Substitutions in a minibinder against phage baseplate assembly protein V

The target is phage baseplate assembly protein V from Oceanospirillales, possibly a single domain of it.

Target sequence: MNQAYRLGELERRLNGMVMVGTILAVDHTSRKLRVQVGEIRTAWLAWPVEMGRNFRRWRPLREGQQVVLVSPSGDPAQAVIAGMLYSSALSAPSDNPDLDLVEFEDGARFQYDSAAHEYLSETGGSRITMDRDRILLSSNGSTLELDASGVKINGSSLTHNGTDVGDSHRHGGVASGSSNTDTPV

Starting binder sequence: GDEIEEVFNEMFDEFGFTDEQQKAVKDLLKNADFDDPDELLAVAAQALLLAVQNLVNSDDGSGYISEEEFEELKEFHQKLKKQLIKLFKKAQQ

Here is the predicted structure of the unmutated complex.
């Protein structure tokens, strides 16, 4: 009986001291998660956070993500996440070593490519790019491009407070005639 | 005894332990009081953490533990547990 208890405790601790598991559930209100390790489930555990001197990031881990757990006592309720891994279901979004990338489940992405020297931010039909020579804003057929040759604006209209100031604008207060105005100055 | 050394030697080969990593595990085992569960846990923790570290840092560049690697690790974890429990039981007799 006493030996059986000690043996059971050792076996439990041997199972739980170092574990690799998959996140089973996340509770955003308590800011905790549970991990499945084979047949066992951990208690609700805190996850690692990213924090600097002047900022905090909200980046909860998610179901299906692989983690490495350590528990010095062997108790899964006292486990700490020691590593965060991709998994077969949640693979790395890139193999490009020159990329700093955030990819979202809805297809949005933010990235910097240090080989192309390019920032990219993209959501659906909207895109912002910037490299050494050009800044381009593009959305659903409208563009604003800035480079050494100037600023180019293209789209179905260009307005100021609802008034057309683009290529179709008109001026009143003039009489009909055969002359054109001079070029802009 | 000899069975646990065989399990460790298989683990060292399978998971690419360096000579220094092997020595760290072997020294813990050599000096462990088998009637003290904390000392047996220290042996297990050292071996398993080094195996996980080597899998995560492996040359395939995946940065995660594949299903095949996880099953290999789980198998050796069970073999190691079985041998450490055997040593613990023997020390209590």
């Amino acid at each position: 009986m006493n030996q059986a208890y000690r043996l059971g405790e050792l076996e439990r601790r041997l199972n739980g001291m170092v574990m690799v598991g998959t996140i089973l559930a996340v509770d955003h209100t308590s800011r905790k998660l549970r991990v499945q390790v084979g047949e066992i489930r951990t208690a609700w555990l805190a996850w690692p956070v990213e924090m600097g001197r002047n900022f905090r990031r909200w980046r909860p881990l998610r179901e299906g993500q692989q983690v490495v757990l350590v528990s010095p006592s062997g108790d899964p309720a006292q486990a700490v996440i020691a590593g965060m891994l991709y998994s077969s279901a949640l693979s790395a979004p890139s193999d490009n070593p020159d990329l700093d990338l955030v990819e979202f489940e809805d297809g949005a992405r933010f990235q910097y490519d240090s080989a192309a020297h390019e920032y990219l931010s993209e959501t659906g039909g909207s895109r912002i790019t910037m490299d050494r020579d050009r800044i381009l804003l593009s959305s659903n057929g409208s563009t604003l491009e800035l480079d050494a040759s100037g600023v180019k604006i293209n789209g179905s209209s260009l307005t100021h407070n609802g008034t057309d100031v683009g290529d179709s604008h008109r001026h009143g207060g003039v009489a009909s005639g055969s002359s054109n105005t001079d070029t802009p100055v | 005894g000899d069975e646990i050394e065989e399990v460790f030697n298989e683990m060292f080969d399978e998971f690419g332990f360096t000579d220094e990593q092997q020595k760290a595990v072997k020294d813990l085992l050599k000096n462990a009081d088998f009637d003290d569960p904390d000392e047996l846990l220290a042996v297990a923790a050292q071996a398993l953490l080094l195996a996980v570290q080597n899998l995560v840092n492996s040359d395939d560049g995946s940065g995660y533990i594949s299903e095949e690697e996880f099953e290999e690790l789980k198998e050796f974890h069970q073999k190691l547990k079985k041998q450490l429990i055997k040593l613990f039981k023997k020390a209590q007799q």

Every structure and every effect on binding described here is a computer prediction, and none has been measured.

1. The first candidate changes the binder's Val56 to Ile and Gln92 to Arg. Val56, in the binder's third helix, rests on the target's Leu85, and Gln92, at the end of the fourth helix, lies against the target's Gln3. The pair is computed to be unfavorable, and the starting design is kept. The candidate has no reliable docked structure from which to read contacts. Arg92 may bring positive charge too near the target's Arg6, or the larger Ile56 may fit poorly, but the two effects cannot be separated.

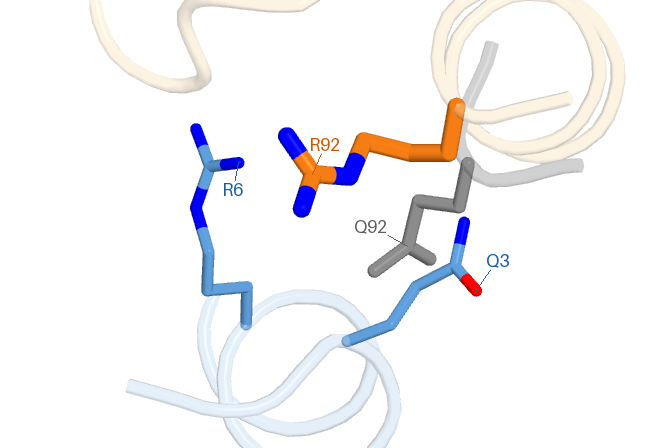
Gln92 to Arg near the target's Gln3 and Arg6, with the old side chain in gray, the new one in orange and target residues in blue. Each close-up shows one of several predicted models, with close polar atoms joined by dashes; the text counts only contacts that most of the models share.

2. The binder's Ala45 goes to Val and Lys89 to Leu. Ala45, in the third helix, touches the target's Met17, while Lys89, in the fourth, leans on the target's Leu7. The modelled interaction is essentially unchanged, so neither substitution is retained. Val45 reaches Val18 as well as Met17, and Leu89 still meets Leu7. Leucine can plausibly stand in for the hydrocarbon stem of lysine, but the added nonpolar surface brings no evident benefit.

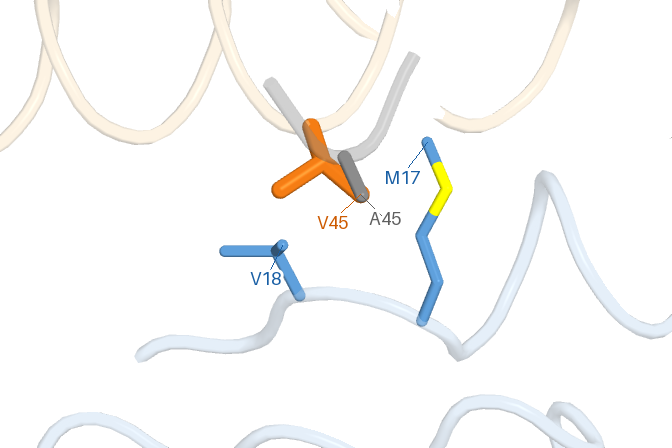
Ala45 to Val, with the target's Met17 and Val18.

3. Gly63 to Leu alters the binder loop between the third and fourth helices, where the glycine only grazes the target's Leu85 and Tyr86. The substitution is predicted to stabilize the complex, and this candidate becomes the best design so far. Leu63 has no persistent contact with the target, but the whole binder shifts. Its Ala45 now meets the target's Pro72, Leu48 meets Met17 and Tyr64 meets Pro48. Meanwhile the binder's Leu49 leaves the target's Val18, Val52 leaves Val20 and Val56 leaves Leu85. The gain seems indirect: replacing a flexible glycine may restrict the loop and favor a different seating.

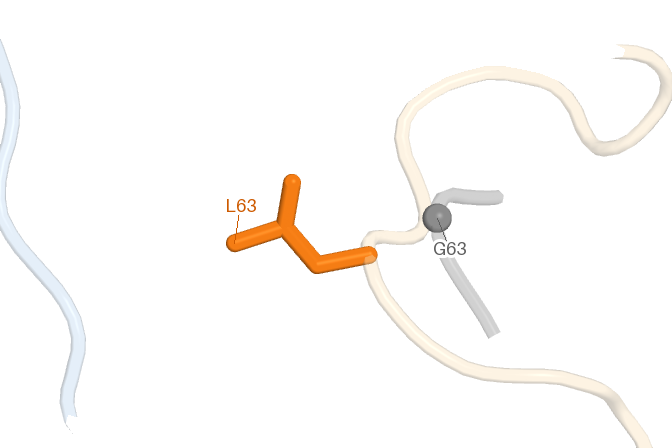
Gly63 to Leu, with the old binder laid onto the new pose and no target residue close enough to be drawn.

4. In the same loop, Ile65 goes to Gln. In the best design so far, the backbone of Ile65 forms a hydrogen bond with that of the target's Ala82. The substitution is computed to be neutral and is set aside. Gln65 only brushes the target's Met84, Leu85 and Tyr86. The binder's Phe70 gains the target's Leu85, and Gln92 bonds to Arg6, but Pro37 loses the target's Leu10, and Tyr64 loses Pro48 and Met84. These gains and losses may roughly cancel.

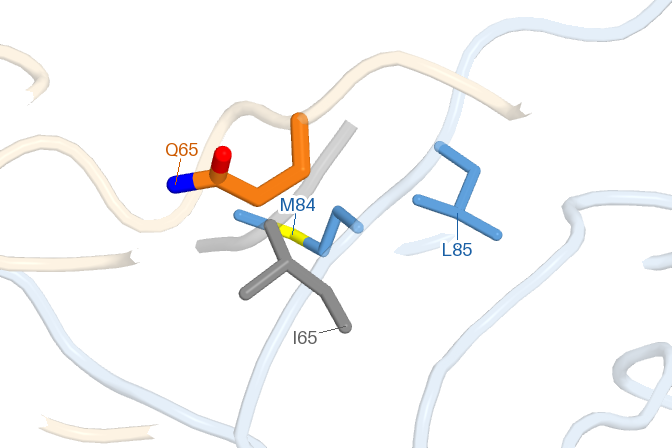
Ile65 to Gln beside the target's Met84 and Leu85, with the old binder laid onto the new pose.

5. Leu73 to Lys replaces a residue in the binder's fourth helix that makes only light contact with the target's Val18. The modelled interaction gets much weaker, and Leu73 stays. No dependable binding arrangement emerges for this candidate. A likely reason is that lysine puts a charge beside a nonpolar patch, where shedding water is costly. The leucine may also support the packing of the binder's own helices, which its slight contact with the target would not reveal.

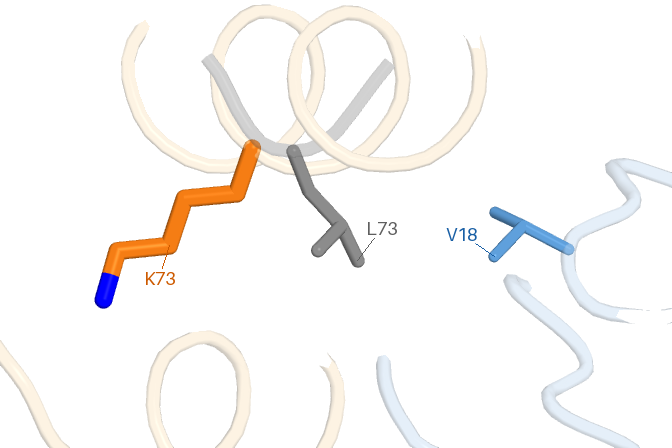
Leu73 to Lys near the target's Val18, with the candidate laid onto the earlier design's pose.

6. This candidate combines Asn57 to Lys with Gln92 to Asn. The binder's Asn57, in the third helix, has no lasting contact with the target, whereas Gln92 lies against the target's Gln3 and forms a hydrogen bond with it. Predicted binding stays about level, and both substitutions are dropped. Lys57 also remains clear of the target. Asn92 still touches Gln3 but bonds to Arg6 instead, so the shorter amide appears to trade one polar partner for another.

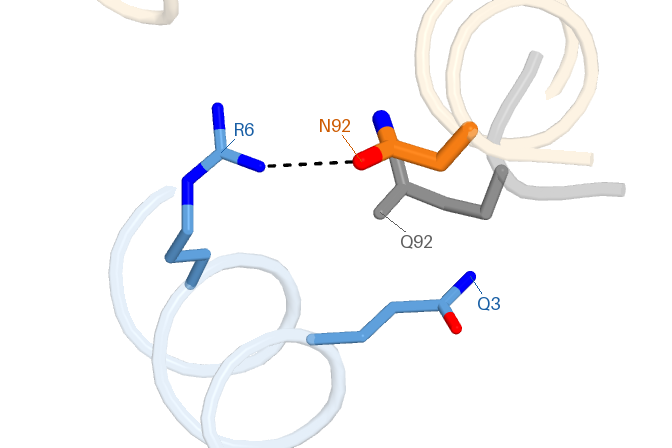
Gln92 to Asn, with the target's Gln3 and Arg6.

7. The binder's Leu40 goes to Val and Phe88 to Leu. Leu40, in the third helix, just reaches the target's Leu10. Phe88, in the fourth, lies across Arg6, Leu7 and Leu10 of the target's N-terminal helix. Together the substitutions are predicted to destabilize the complex severely, and they are discarded. The candidate cannot be placed on the target with confidence, so contacts offer no explanation. Trimming both side chains near Leu10 might disturb the local packing, but neither substitution can be blamed individually.

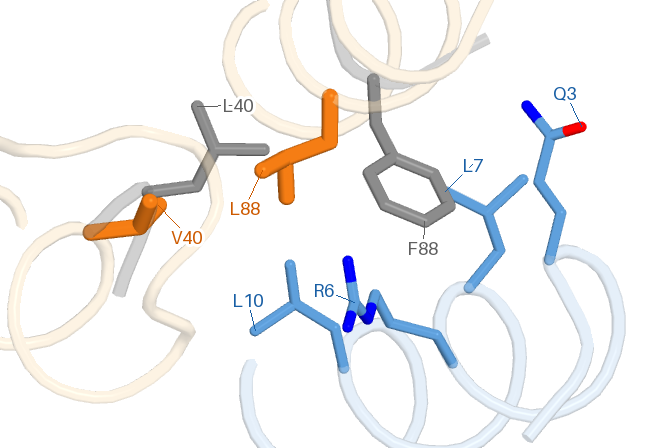
Phe88 to Leu and Leu40 to Val, with the target's Gln3, Arg6, Leu7 and Leu10.

8. Lys30 to Arg falls in the binder's second helix, at a position with no regular contact with the target. The computed effect is negligible, and the best design so far keeps its lysine. Arg30 finds no partner on the target either. Exchanging one positive side chain for another away from the interface probably changes little that the target encounters.

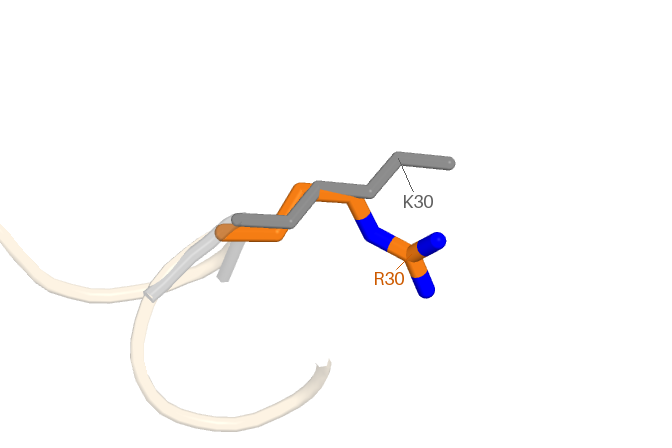
Lys30 to Arg, with no target residue close enough to be drawn.

9. Ile65 to Trp returns to the binder loop residue whose backbone pairs with the target's Ala82. The modelled interaction gets stronger, and Trp65 is carried forward. The tryptophan lies on the target's Val68, Ala82 and Gly83, and its backbone bonds to that of Met84. The binder's Leu63 now also packs against Met84 and pairs with its backbone, while Tyr64 bonds to the target's Gln65. The binder's Pro37 loses the target's Leu10, Tyr64 loses Pro48, and Gln92 loses its bond to Gln3. The small side chain of Ala82 and the absence of one at Gly83 probably leave room for a broad ring, which could hold the loop along the target's strand in a way that isoleucine and glutamine do not.

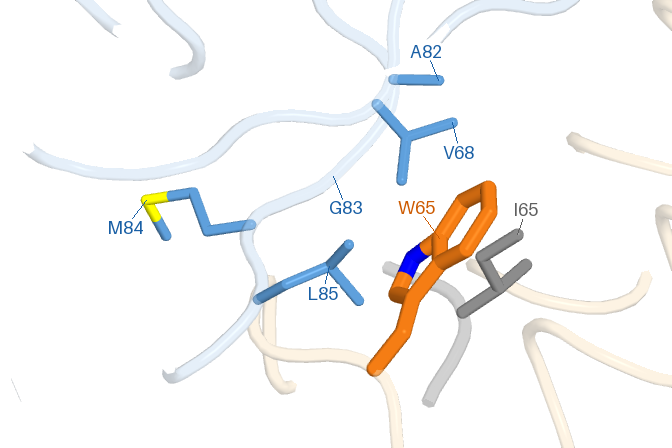
Ile65 to Trp, with the target's Val68, Ala82, Gly83, Met84 and Leu85.

10. Asp38 to Glu and Leu48 to Ile both lie in the binder's third helix. Asp38 forms a salt bridge with the target's Arg13, and Leu48 sits against the target's Met17 and Val18. The combination is computed to be favorable, and both substitutions enter the best design so far. Glu38 keeps the salt bridge and Ile48 rests on Val18, while the binder's Tyr64 loses its contacts with the target's Gln65 and Leu85. The contacts do not account for the gain. Glutamate's longer reach and greater preference for helices may help, as may the shape of isoleucine, but neither is tested alone.

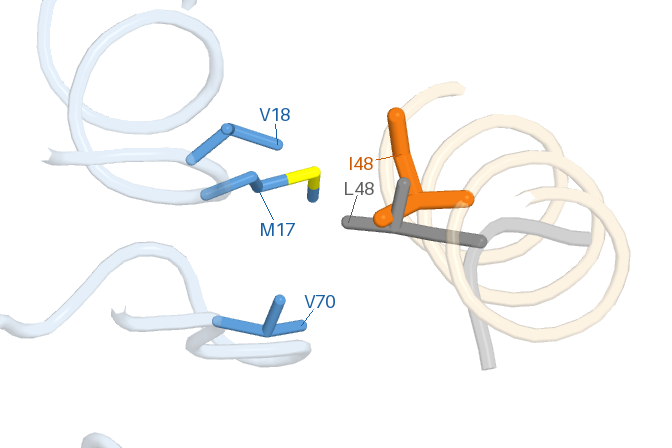
Leu48 to Ile, with the target's Met17, Val18 and Val70.

11. In the binder's fourth helix, Ile85 goes to Leu and Gln92 to Asn. Ile85 touches the target's Glu11 and Leu14, and Gln92 again lies against Gln3 with a hydrogen bond to it. The complex is predicted to be about as stable as before, and the pair is not adopted. Leu85 of the binder keeps the isoleucine's partners and adds the target's Leu10, while Asn92 touches Gln3 and bonds to Arg6. Position 85 seems to accept either aliphatic side chain of this size.

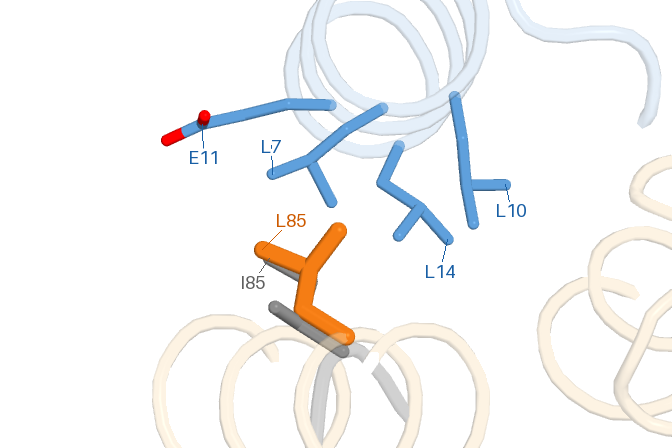
Ile85 to Leu, with the target's Leu7, Leu10, Glu11 and Leu14.

12. Tyr64 to Met changes the binder loop residue that rests on the target's Met84 and Tyr86. The modelled interaction holds steady, and the tyrosine remains. Met64 covers those same residues and also touches the target's Leu85. This suggests that the position mainly supplies nonpolar surface, which a flexible chain can offer about as well as an aromatic ring.

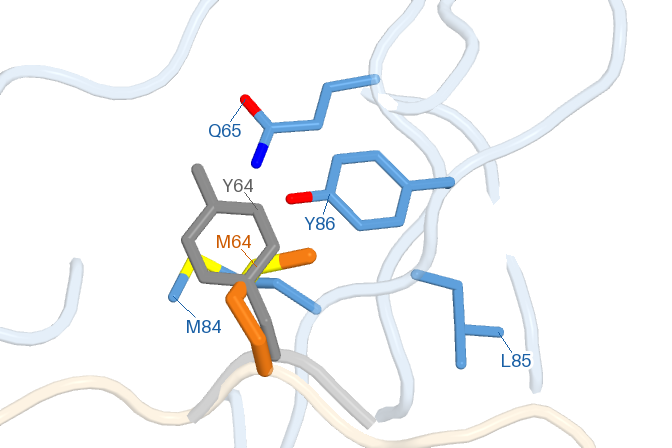
Tyr64 to Met, with the target's Gln65, Met84, Leu85 and Tyr86.

13. Leu40 to Thr revisits the third-helix residue of the binder that skims the target's Leu10. The substitution is computed to make little difference and is left out. Thr40 packs against Leu10, and the binder's Trp65 gains a hydrogen bond to the backbone of the target's Ala82. Threonine is close to valine in shape, so a small branched side chain here does not by itself seem to explain candidate 7, although the surrounding design has changed since then.

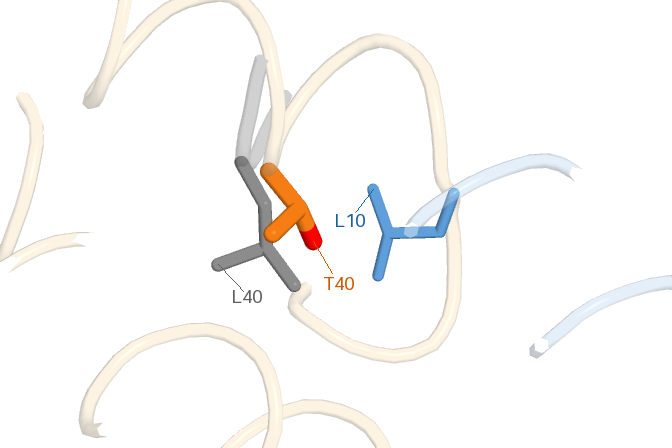
Leu40 to Thr, with the target's Leu10.

14. The binder's Phe88 goes to Ala and Gln92 to Leu. Phe88 covers the target's Arg6, Leu7 and Leu10, while Gln92 touches and bonds to Gln3. Predicted stability is much the same, so the best design so far stands. Ala88 makes only glancing contact with Leu7 and Leu10, but Leu92 spreads over Gln3, Arg6 and Leu7 and forms a backbone hydrogen bond with Gln3. The binder's Asp35 loses its salt bridge to Arg6, and Tyr64 regains its bond to the target's Gln65. Leu92 may replace some of the surface lost with the ring, so the result does not show that Phe88 can be removed on its own.

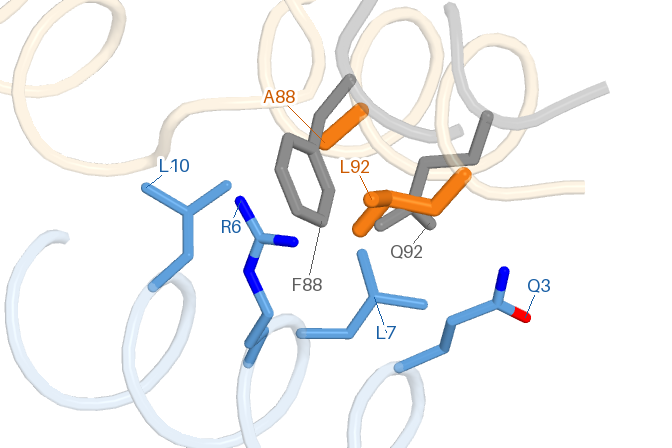
Gln92 to Leu and Phe88 to Ala, with the target's Gln3, Arg6, Leu7 and Leu10.

15. Ile85 to Trp enlarges the binder's fourth-helix residue that lies against the target's Glu11 and Leu14. The substitution is predicted to destabilize the complex and is rejected. Trp85 touches the target's Leu7 instead of those partners. The binder's Leu73 also comes away from the target's Val18, although Gln92 gains a hydrogen bond to Arg6. The ring is probably too bulky for a space that takes isoleucine or leucine, and may push the helix out of position.

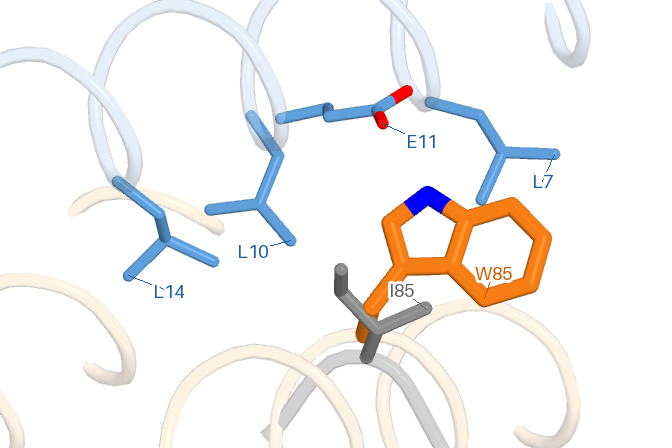
Ile85 to Trp, with the target's Leu7, Leu10, Glu11 and Leu14.

16. The binder's Asp60 goes to Gly and Phe70 to Leu. Asp60 is a loop residue with no consistent target contact, and Phe70, in the fourth helix, packs against the target's Val20, Val68 and Leu85. The modelled interaction gets stronger, and both substitutions are kept. Gly60 stays away from the target, while Leu70 retains Val20 and Leu85 but gives up Val68. The contacts leave the gain unexplained. A smaller residue might fit better beside the binder's Trp65, which also touches Val68, or glycine might ease the turn of the loop, and either could be responsible.

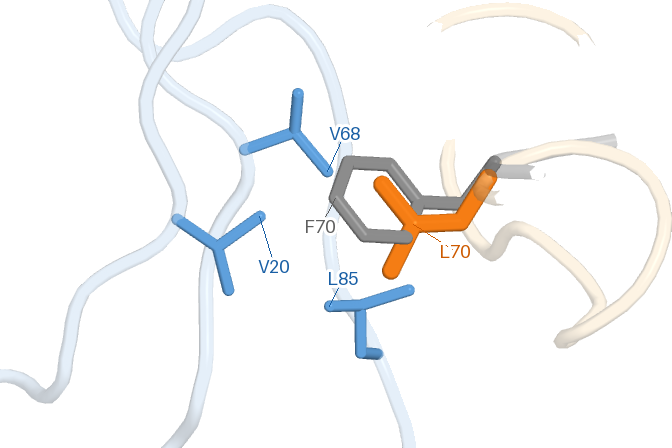
Phe70 to Leu, with the target's Val20, Val68 and Leu85.

Candidate 16 is the best design overall. It carries Asp38 to Glu, Leu48 to Ile, Asp60 to Gly, Gly63 to Leu, Ile65 to Trp and Phe70 to Leu. Its interface is modelled with confidence, and its predicted binding is far better than that of the starting design.

Final binder sequence: GDEIEEVFNEMFDEFGFTDEQQKAVKDLLKNADFDDPEELLAVAAQAILLAVQNLVNSDGGSLYWSEEELEELKEFHQKLKKQLIKLFKKAQQ

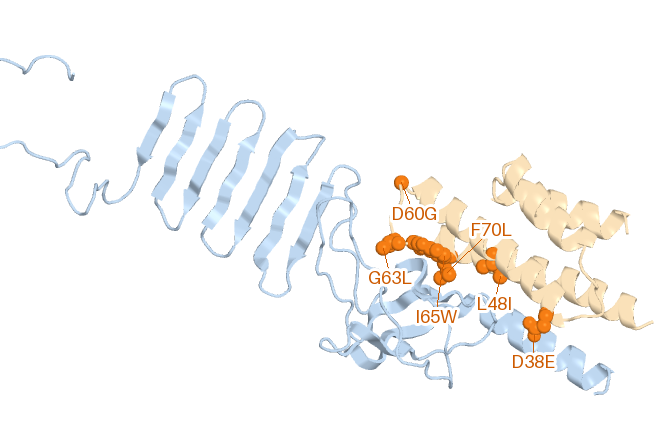
The whole final complex, with the target in pale blue, the binder in pale orange and the side chains that differ from the start as orange spheres.

Along the target's N-terminal helix, the predictions favor a nonpolar binder surface with polar partners at its edges. The binder's Pro37, Leu41, Ile85 and Phe88 together cover the target's Leu7, Leu10 and Leu14, with position 85 suited to a medium aliphatic side chain. Acidic residues at binder positions 35 and 38 meet the target's Arg6 and Arg13. The binder's His77 bonds to the backbone of the target's Leu14, and Lys81 bonds to Asn15, although these two positions are never varied. Binder position 92 tolerates neutral side chains in the combinations tried.

On the target's strands, the predictions favor aliphatic residues at binder positions 48, 70 and 73, against the target's Met17, Val18, Val20 and Leu85. They also favor a binder loop that pairs with the backbone of the target's Met84, using Leu63, a tyrosine or methionine at position 64, and a broad Trp65 ring over the target's Val68, Ala82 and Gly83. They argue against lysine at binder position 73 and tryptophan at 85, as well as the pairings of Val40 with Leu88 and Ile56 with Arg92. Extra contacts alone often leave predicted binding unchanged, so how a side chain fits and seats the binder appears to matter more than how much it touches.